Side-chain chemistry at a nanobody interface with KdsC

A protein surface that mixes charged side chains, aliphatic residues and exposed loop backbone poses a difficult chemical problem, because a binder must cover the nonpolar parts while compensating the polar groups for the water they lose. The site studied here, on the bacterial 3-deoxy-D-manno-octulosonate 8-phosphate phosphatase KdsC, was of this kind, and the binder was a 120-residue nanobody. All structures and binding effects described below, however plausible, were predicted and not measured.

Target sequence: MTRTSVRTGRKLTAAALKRRLRSIRFLSLDVDGVLTDGGLYYGDNGTVARKFNVQDGVGIKRVLALGVEVAFVSAGTTQSIHHRARTLGVRHVLSGVADKHAEVEKLCRKLGVPLAAVAHVGDDLNDLPLLKAVGLPLAVPNAVPEARASAHYVTRRSGGEGAVREVCDLLAAGGNRGPRPNHRPGRDGDDG

Starting nanobody sequence: QLQLVESGGGLVQPGGSLRLSCEASGFTVSDYYMGWYRQAPGKQRELVAYITPSGYTFYADSVKGRFTISRDNAKNTVYLQMNSLRPEDTAIYYCAKVRFEGIGLKADYWGKGTPVTVSS

Predicted complex (target, then binder):
Amino acid sequence: MTRTSVRTGRKLTAAALKRRLRSIRFLSLDVDGVLTDGGLYYGDNGTVARKFNVQDGVGIKRVLALGVEVAFVSAGTTQSIHHRARTLGVRHVLSGVADKHAEVEKLCRKLGVPLAAVAHVGDDLNDLPLLKAVGLPLAVPNAVPEARASAHYVTRRSGGEGAVREVCDLLAAGGNRGPRPNHRPGRDGDDG
Amino acid sequence: QLQLVESGGGLVQPGGSLRLSCEASGFTVSDYYMGWYRQAPGKQRELVAYITPSGYTFYADSVKGRFTISRDNAKNTVYLQMNSLRPEDTAIYYCAKVRFEGIGLKADYWGKGTPVTVSS
């Protein structure tokens, strides 16, 4: 029974990870299994509740302040996702999505952010198309083997236990991420 | 139809203040990167400040600490508060809807501009 290992040879070196992190402008986050441990509380009155981690909230606020855009991306539809986003200042909530890749790509196109500048943290099979498309695919240790194999980095902390805080701390170490003025605004027709 | 209409420019003495407004129609300002640019006579248009959907703000070094970009989402309007104005701030000021290009910004759409003159 040898498990198929997620080999460190397919993961980014520390130097390559640092370089990739500096180019990230958009953090895409799965909710269940990433911002949570994947547990749901079903109440007798039909309510469904989630437990979010406070450390993740601090991390998310920090990267927002550094100019990183953040999205919550979920197949789930319940209001706890929207409430959590609102309290943190996360303006992009993609809930009830069937195709995470298509919806994240659409939002990024609207903003002009290439998928090469996107980090996605996922845990399950429905994350695979997006993980394969983004510039920095990330997984949590509690993710299915396929998601971990597709990731360039697997967090040390589990979903719901500070995995997102860990990612945010890595992003913040590279400093300010806001777009830089580099420009020729009167030259828009230069390239034809 | 996209439209950006700047207002609030004028003549002001050095050390004075002005508040520029940019009212948008045809899109929601909080969904996009929004910027203020300026063009002095004989110079290229330059970025002054921008604000992102998440509310992150950036300022050119020449205006940092004196200018503040903000927005009012209910009015679909972006503002530039300009304090401690100097003669070198004299320019036509343009509002722009902008997007990423590489590590920087490219304007998708420009307003018509509002002139600011700082002189005694």
């Amino acid at each position: 029974m040898t498990r198929t290992s997620v080999r460190t040879g397919r993961k980014l070196t520390a130097a390559a990870l640092k370089r990739r992190l500096r180019s990230i402008r958009f953090l895409s986050l799965d909710v269940d299994g990433v911002l949570t441990d994947g547990g749901l509380y079903y109440g007798d009155n039909g309510t469904v509740a989630r437990k979010f981690n406070v450390q993740d909230g601090v991390g998310i606020k920090r990267v927002l302040a550094l100019g990183v855009e953040v999205a919550f991306v979920s197949a789930g539809t319940t209001q706890s996702i929207h409430h959590r986003a609102r309290t943190l200042g996360v303006r992009h909530v993609l809930s009830g999505v069937a195709d995470k890749h298509a919806e994240v790509e659409k939002l990024c196109r609207k903003l002009g952010v290439p998928l090469a500048a996107v980090a996605h943290v996922g845990d399950d099979l429905n994350d695979l198309p997006l993980l394969k498309a983004v510039g920095l695919p990330l997984a949590v240790p509690n993710a299915v083997p396929e998601a971990r194999a597709s990731a360039h980095y697997v967090t040390r902390r589990s979903g719901g236990e500070g995995a997102v805080r860990e990612v945010c701390d890595l992003l913040a170490a590279g400093g300010n991420r806001g777009p830089r003025p580099n420009h020729r605004p009167g030259r828009d027709g230069d390239d034809g | 139809q996209l439209q950006l209409v700047e207002s609030g420019g004028g003549l002001v003495q050095p050390g004075g203040s002005l508040r520029l407004s940019c009212e948008a129609s045809g899109f929601t300002v909080s969904d996009y990167y929004m910027g203020w640019y300026r063009q002095a006579p004989g110079k290229q248009r330059e970025l002054v400040a921008y604000i992102t959907p998440s509310g992150y703000t950036f300022y050119a070094d020449s205006v940092k600490g004196r200018f503040t970009i903000s927005r009012d989402n209910a009015k679909n309007t972006v503002y530039l508060q300009m304090n401690s104005l100097r003669p070198e701030d004299t320019a036509i000021y343009y509002c722009a809807k902008v997007r990423f290009e590489g590590i920087g910004l490219k304007a998708d759409y420009w307003g018509k501009g509002t002139p600011v003159t700082v002189s005694s």

Residues were numbered sequentially along each chain, without an antibody numbering scheme. Each variant was made from, and compared with, the best design up to that point, called the parent.

The predicted consequence of P53L was greatly weakened binding. In the parent, Pro53 of CDR2 lay against target Glu69 and His92, and its backbone hydrogen-bonded to target Arg91. The leucine variant could not be placed reliably on the target, so its contacts were unknown. The compact proline ring may have both fitted the space and held the loop in shape. The change was discarded.

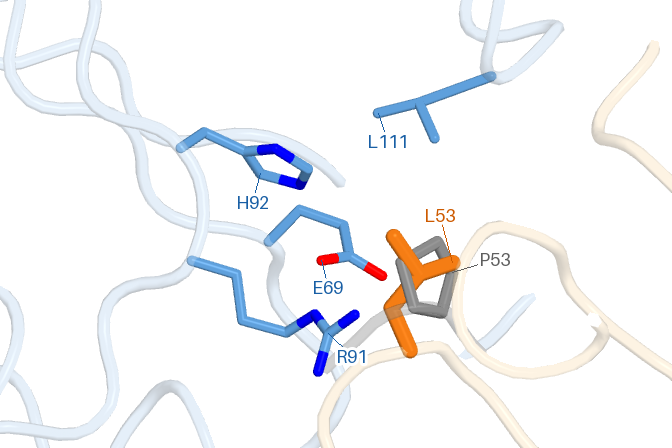
P53L near target Glu69, Arg91 and His92, with the old side chain in gray, the new one in orange and target residues in blue. These views use one predicted model apiece and draw its polar contacts as dashes; the description keeps to bonds found in a majority of the models.

The I103D variant's affinity was estimated to be higher than the parent's. Ile103 of CDR3 had rested against target Arg180 and shared a backbone hydrogen bond with it, whereas Asp103 only grazed target Arg25, Pro179 and Arg180. Binder Tyr56 also lost its hydrogen bond to target Asn176. These contacts did not explain the gain, although an arginine-rich neighbourhood may have been a poor setting for isoleucine. This variant became the parent.

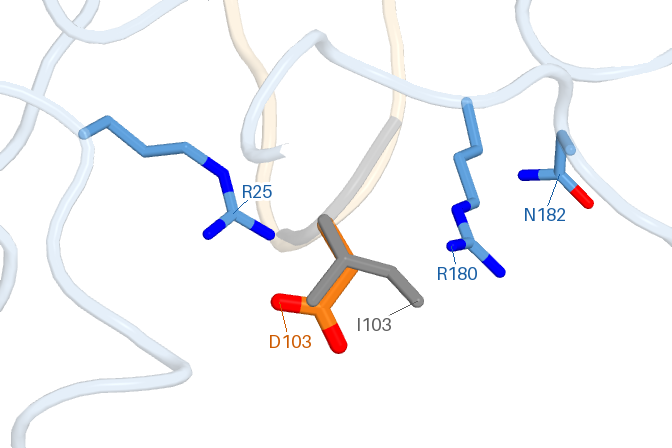
I103D with target Arg25, Arg180 and Asn182.

Engineered into this parent, F100W tightened the modelled binding. Trp100 of CDR3 retained the phenylalanine's contacts with target Arg25, Gly112, Val113 and Pro179, and its backbone hydrogen bond with target Leu111. It also reached target Gly178, which binder Tyr56 relinquished, while the backbone of binder Gly102 gained a hydrogen bond to target Arg25. The larger indole probably covered this loop surface more fully. The change was carried forward.

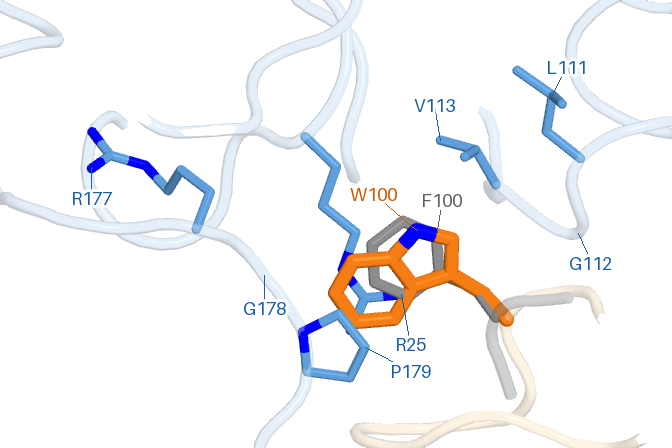
F100W with target Arg25, Gly112, Val113, Gly178 and Pro179.

In the variant combining W100F and G102S, the computed association was far weaker than in the parent. No dependable model emerged to show what became of the Trp100 packing or of the Gly102 hydrogen bond to target Arg25. Since phenylalanine had been accommodated earlier, the reversion alone seemed an insufficient explanation, and serine may have disfavoured a CDR3 conformation open to glycine. Neither change was kept.

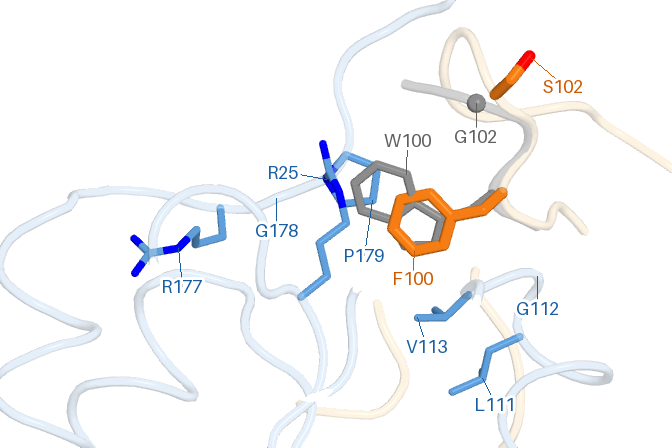
W100F and G102S with target Arg25, Gly112, Val113 and Pro179.

Together, Y50W, F58H and G104E were predicted to leave binding about the same. In CDR2, Trp50 kept the tyrosine's contact with target Pro179 but not with Gly178, and His58 met target Leu66 where phenylalanine had met Pro181. In CDR3, Glu104 formed a salt bridge with target Arg184, whereas glycine had only brushed target Pro179. The nanobody shifted, and its Ser30 and Asp31 gained contacts around target Arg91 and Lys110 while its Leu47, Pro53 and Tyr56 lost others. Gains and losses apparently cancelled, and the parent was retained.

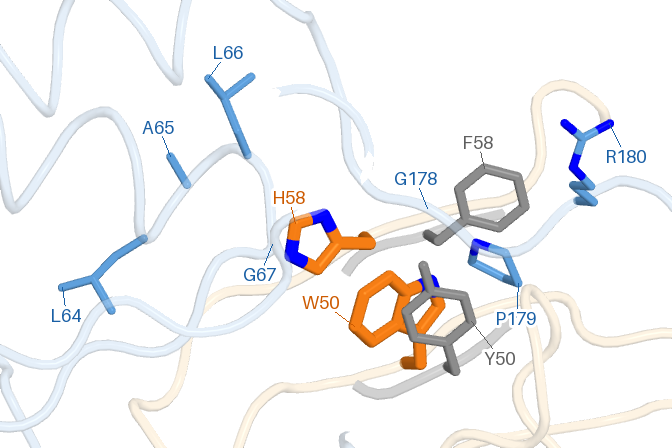
Y50W and F58H with target Leu66, Gly178 and Pro179.

The affinity of the variant carrying F58L and G104D was estimated to be far higher than the parent's. The nanobody shifted, and position 58 exchanged target Pro181 for a patch formed by Gly67, Asn176, Arg177 and Gly178. Binder Asp104 had no persistent partner. Binder Ser30 and Asp31 gained the same contacts as in the preceding variant, while Tyr33, Leu47 and Pro53 lost some packing. The fit of leucine against this glycine-rich patch offered a likely explanation, although its effect was not separated from that of the added charge. Both changes were carried forward.

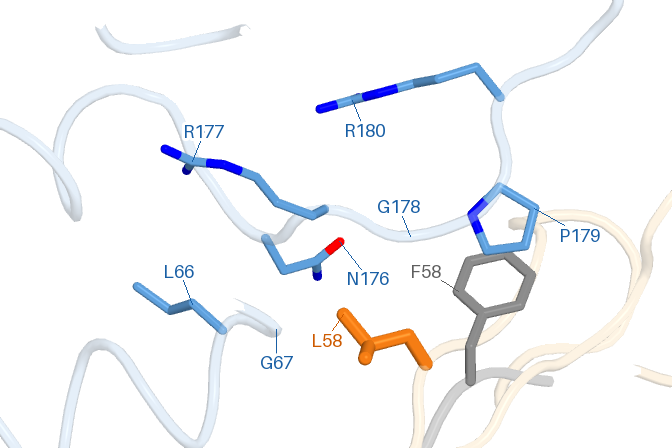
F58L with target Gly67, Asn176, Arg177 and Gly178.

Introduced together, T57G, V98A and D103G tightened the predicted binding. Position 57 of CDR2 made no lasting contact before or after, and position 98 of CDR3 lost a marginal one with target Leu111. Asp103 had by then acquired a hydrogen bond to target Ser23 and a salt bridge with target Arg25, both of which glycine gave up. Binder Thr52 gained packing against target Gly67, and binder Tyr50 left target Gly178. The contacts did not account for the improvement, though smaller residues may have let the loops settle. All three changes entered the parent.

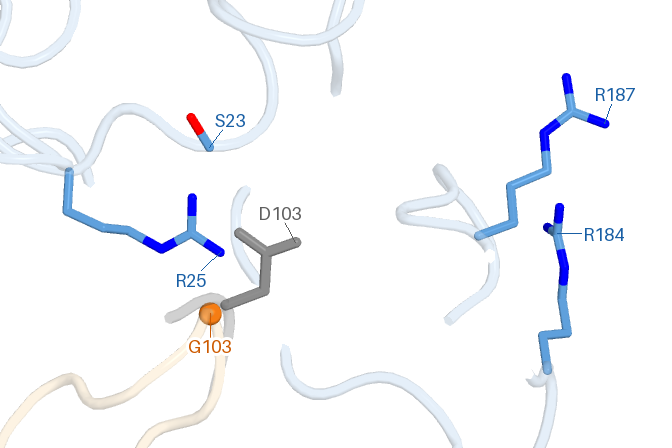
D103G with target Ser23, Arg25, Arg184 and Arg187.

In the variant with P53K and W100D, the modelled interaction was far weaker than in the parent. Binder Pro53 had lain against target Glu69 and Leu111, and Trp100 against target Arg25, with a backbone hydrogen bond to target Gly112. The new charges might have seemed complementary to Glu69 and Arg25, yet no credible bound arrangement was found. Charge presumably could not substitute for the shape of one or both rings. The pair was rejected.

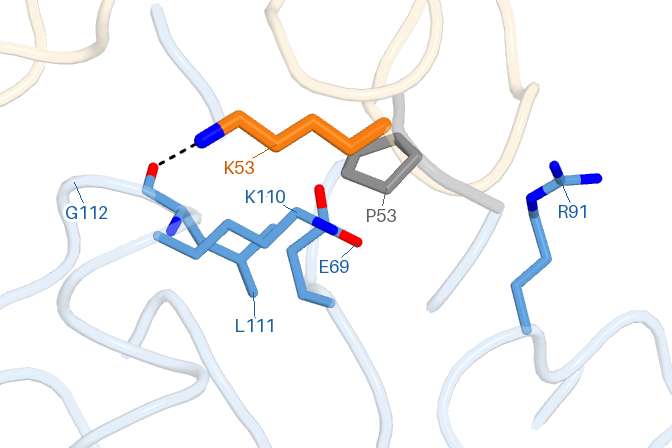
P53K with target Glu69, Arg91 and Leu111.

The computed consequence of R99A with W100A was a large loss of binding. Both CDR3 positions kept their contacts with target Gly112, but Ala100 no longer covered target Arg25. The nanobody also moved, and its Leu58 lost contact with target Arg177. The surviving backbone hydrogen bond thus appeared insufficient without the side chains, although the two truncations could not be assessed separately. The parent stood.

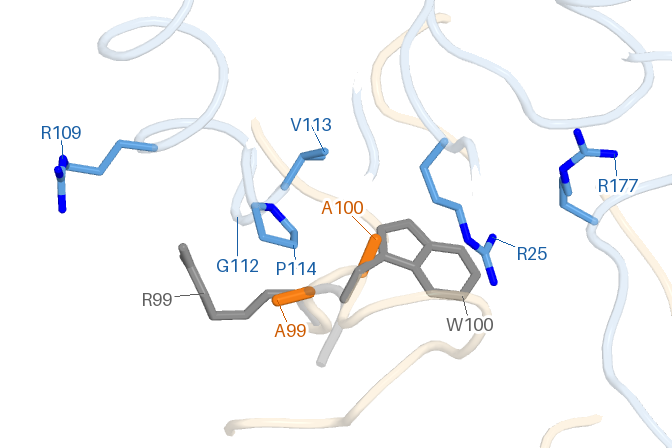
R99A and W100A with target Arg25, Gly112 and Arg177.

For the variant bearing Y33W and Y56F, affinity was estimated to be far below the parent's. Trp33 of CDR1 kept the tyrosine's contact with target Val113 and added Glu69, while Phe56 of CDR2 stayed against target Leu64 and Ala65. Binder Tyr50 regained target Gly178. Nothing in these contacts clearly explained the loss. One possibility was that the indole crowded the Glu69 carboxylate, a hydrogen-bonding partner of CDR2. Both changes were dropped.

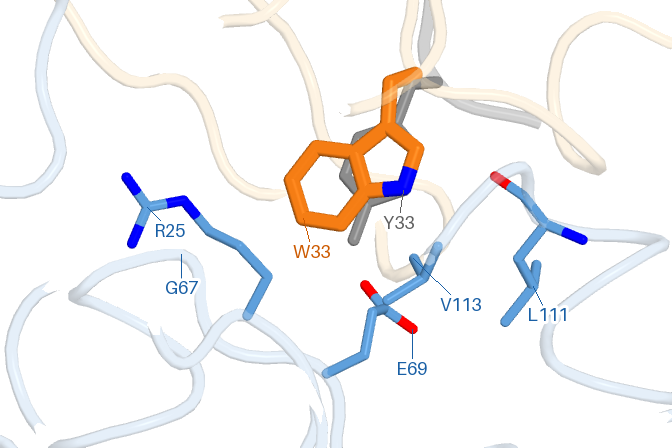
Y33W with target Glu69, Leu111 and Val113.

Built into the parent, Y56D and L58Q greatly loosened the predicted binding. Binder Tyr56 had covered target Leu64 and Ala65, and Leu58 had spanned target Leu66, Gly67 and Asn176 to Gly178. The variant's position on the target was too uncertain to assign contacts. Burying a carboxylate and an amide here probably carried a desolvation cost that the surface could not repay. Neither was retained.

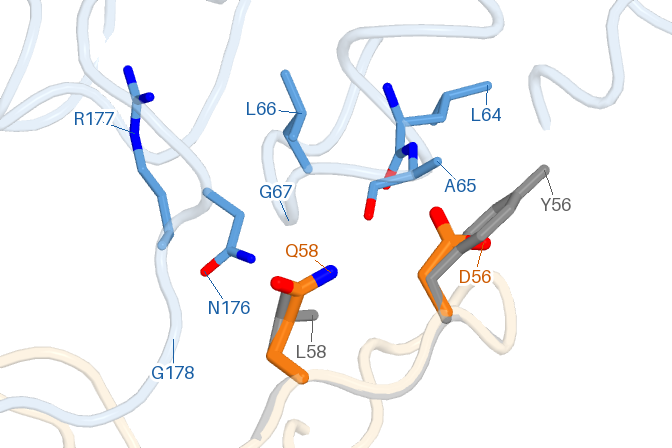
Y56D and L58Q, laid onto the parent's pose, with target Leu64 to Gly67 and Asn176 to Gly178.

In the D31Y variant, binding was expected to be about as strong as in the parent. Asp31 of CDR1 had both lain against target Lys110 and formed a salt bridge with it, whereas tyrosine kept only the packing. The ion pair may have been worth little in water, or a ring along the lysine's aliphatic stem may have compensated for it. The parent kept its aspartate.

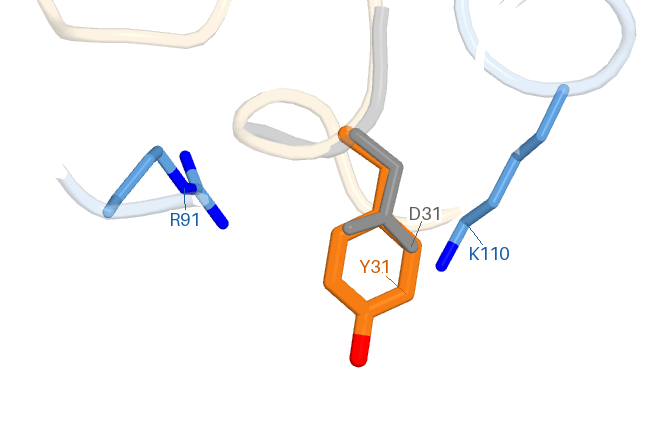
D31Y with target Arg91 and Lys110.

The combination of L58K, Y59N and R99E resulted in much weaker predicted binding. It replaced the binder leucine lying between target Gly67 and Arg177, a CDR2 tyrosine that only skimmed target Gly178 and Pro179, and the CDR3 arginine next to target Gly112. No trustworthy complex was obtained. Lysine was plausibly ill suited to the leucine's patch, but any of the changes could have contributed, and all were discarded.

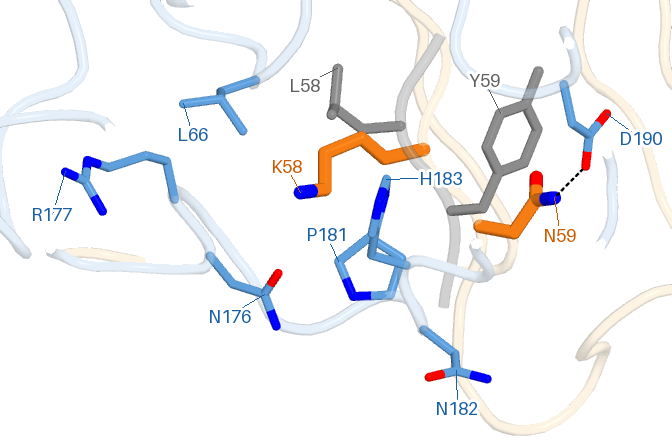
L58K and Y59N with target Leu66, Asn176, Arg177 and Pro181.

The W100L variant's affinity was estimated to be far lower than the parent's. Leu100 still touched target Arg25 and also reached Val113, but the backbone hydrogen bond with target Gly112 disappeared. Binder Tyr33, Tyr50 and Ala60 lost packing against target Val113, Arg177 and Pro179, respectively, although binder Ser30 gained a hydrogen bond to target Arg91. This single change suggested that hydrophobicity was not enough, perhaps because a broad aromatic face suits an arginine better. Tryptophan was retained.

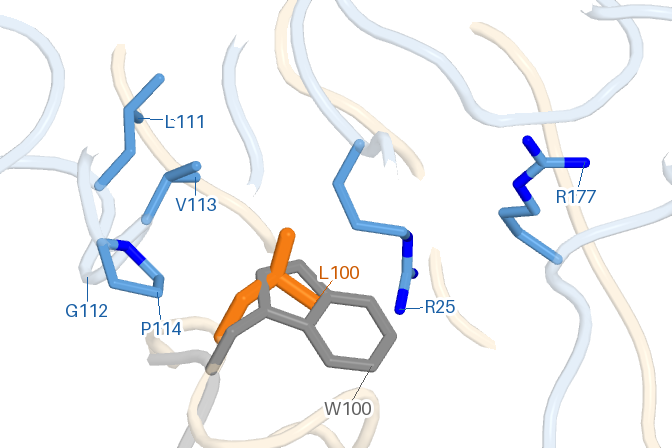
W100L with target Arg25, Gly112 and Val113.

Placed in the parent, P53S and L58E sharply loosened the modelled binding. Ser53 kept the backbone hydrogen bond to target Arg91 and replaced the proline's packing with hydrogen bonds to target Glu69 and His92. Glu58 left the leucine's patch for target Pro181 and a salt bridge with target Arg180. As the nanobody shifted, CDR1 gained contacts, but binder Tyr33, Leu47 and Tyr50 lost interactions with target Val113, Pro179 and Arg177, respectively. The new polar bonds apparently did not repay the lost packing, and the variant was set aside.

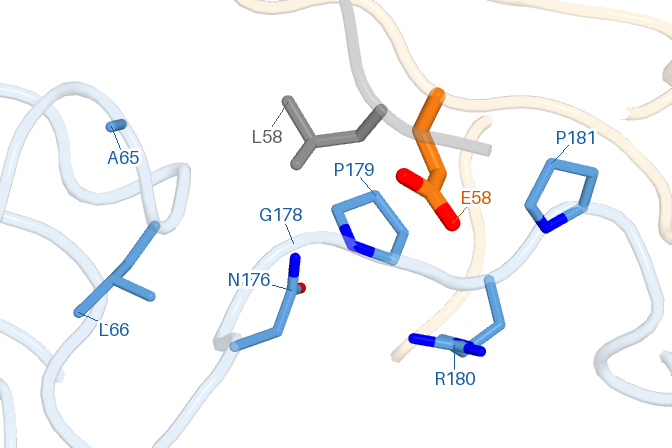
L58E with target Leu66, Asn176, Arg180 and Pro181.

In the variant with G57S and L58N, the computed association was weaker than in the parent. Ser57 made glancing contact with target Ala65, where glycine had no steady partner. Asn58 stayed against target Arg177 and Gly178 and hydrogen-bonded to their backbone, but lost target Leu66, Gly67 and Asn176. Although similar to leucine in size, asparagine seemed to serve only one side of the patch. The changes were not adopted.

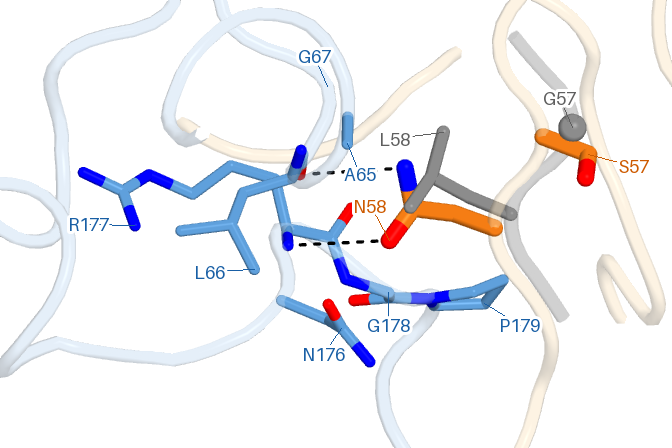
G57S and L58N with target Ala65, Leu66, Gly67, Arg177 and Gly178.

The predicted consequence of Y56N was essentially preserved binding. Asn56 lay against target Leu64 and Ala65, as tyrosine had, and added a hydrogen bond to the Leu64 backbone, while binder Tyr50 gained contact with target Gly178. An aromatic ring therefore appeared dispensable here, at least when a neutral amide could engage the backbone. The parent was left unchanged.

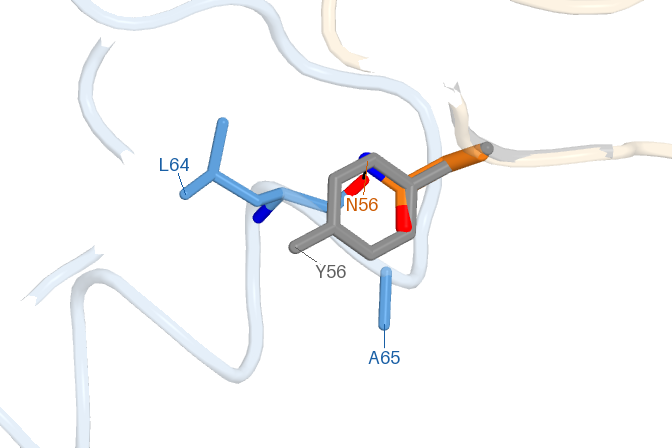
Y56N with target Leu64 and Ala65.

The best design overall carried T57G, F58L, V98A, F100W, I103G and G104D, and was predicted to bind far more strongly than the starting nanobody, through a confidently modelled interface.

Final nanobody sequence: QLQLVESGGGLVQPGGSLRLSCEASGFTVSDYYMGWYRQAPGKQRELVAYITPSGYGLYADSVKGRFTISRDNAKNTVYLQMNSLRPEDTAIYYCAKARWEGGDLKADYWGKGTPVTVSS

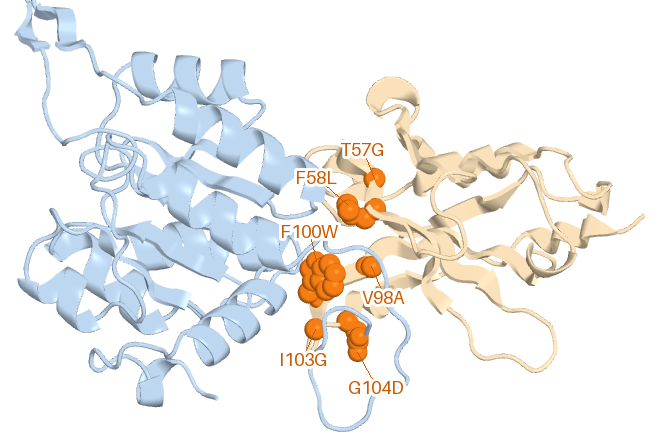
The final complex, with the target in pale blue, the binder in pale orange and side chains that differ from the start as orange spheres.

Taken together, the predictions favoured an interface carried by CDR2 and by position 100 of CDR3. The clearest preferences, supported by single changes, were for tryptophan at binder position 100, against target Arg25, and for proline at 53, flanked by Thr52 and Ser54 hydrogen-bonding to target Glu69. Leucine was favoured at binder position 58, bridging the target segments around Gly67 and Arg177, although it was never varied alone. Binder Tyr33 supported this core at target Val113, as did Leu47, Tyr50 and Ala60 around target Pro179. There was more freedom at binder position 31, which accepted aspartate or tyrosine, and at 56, which accepted tyrosine or asparagine, while designs with aspartate or glycine at 103 fared better than the one with isoleucine.

The predictions disfavoured variants that reduced the size of Trp100, replaced Pro53, or put a charged or amide side chain at 58. They also gave little reason to pursue salt bridges or hydrogen bonds at the expense of packing, and instead favoured a compact ring at 53, an aliphatic side chain at 58 and a broad aromatic face at 100.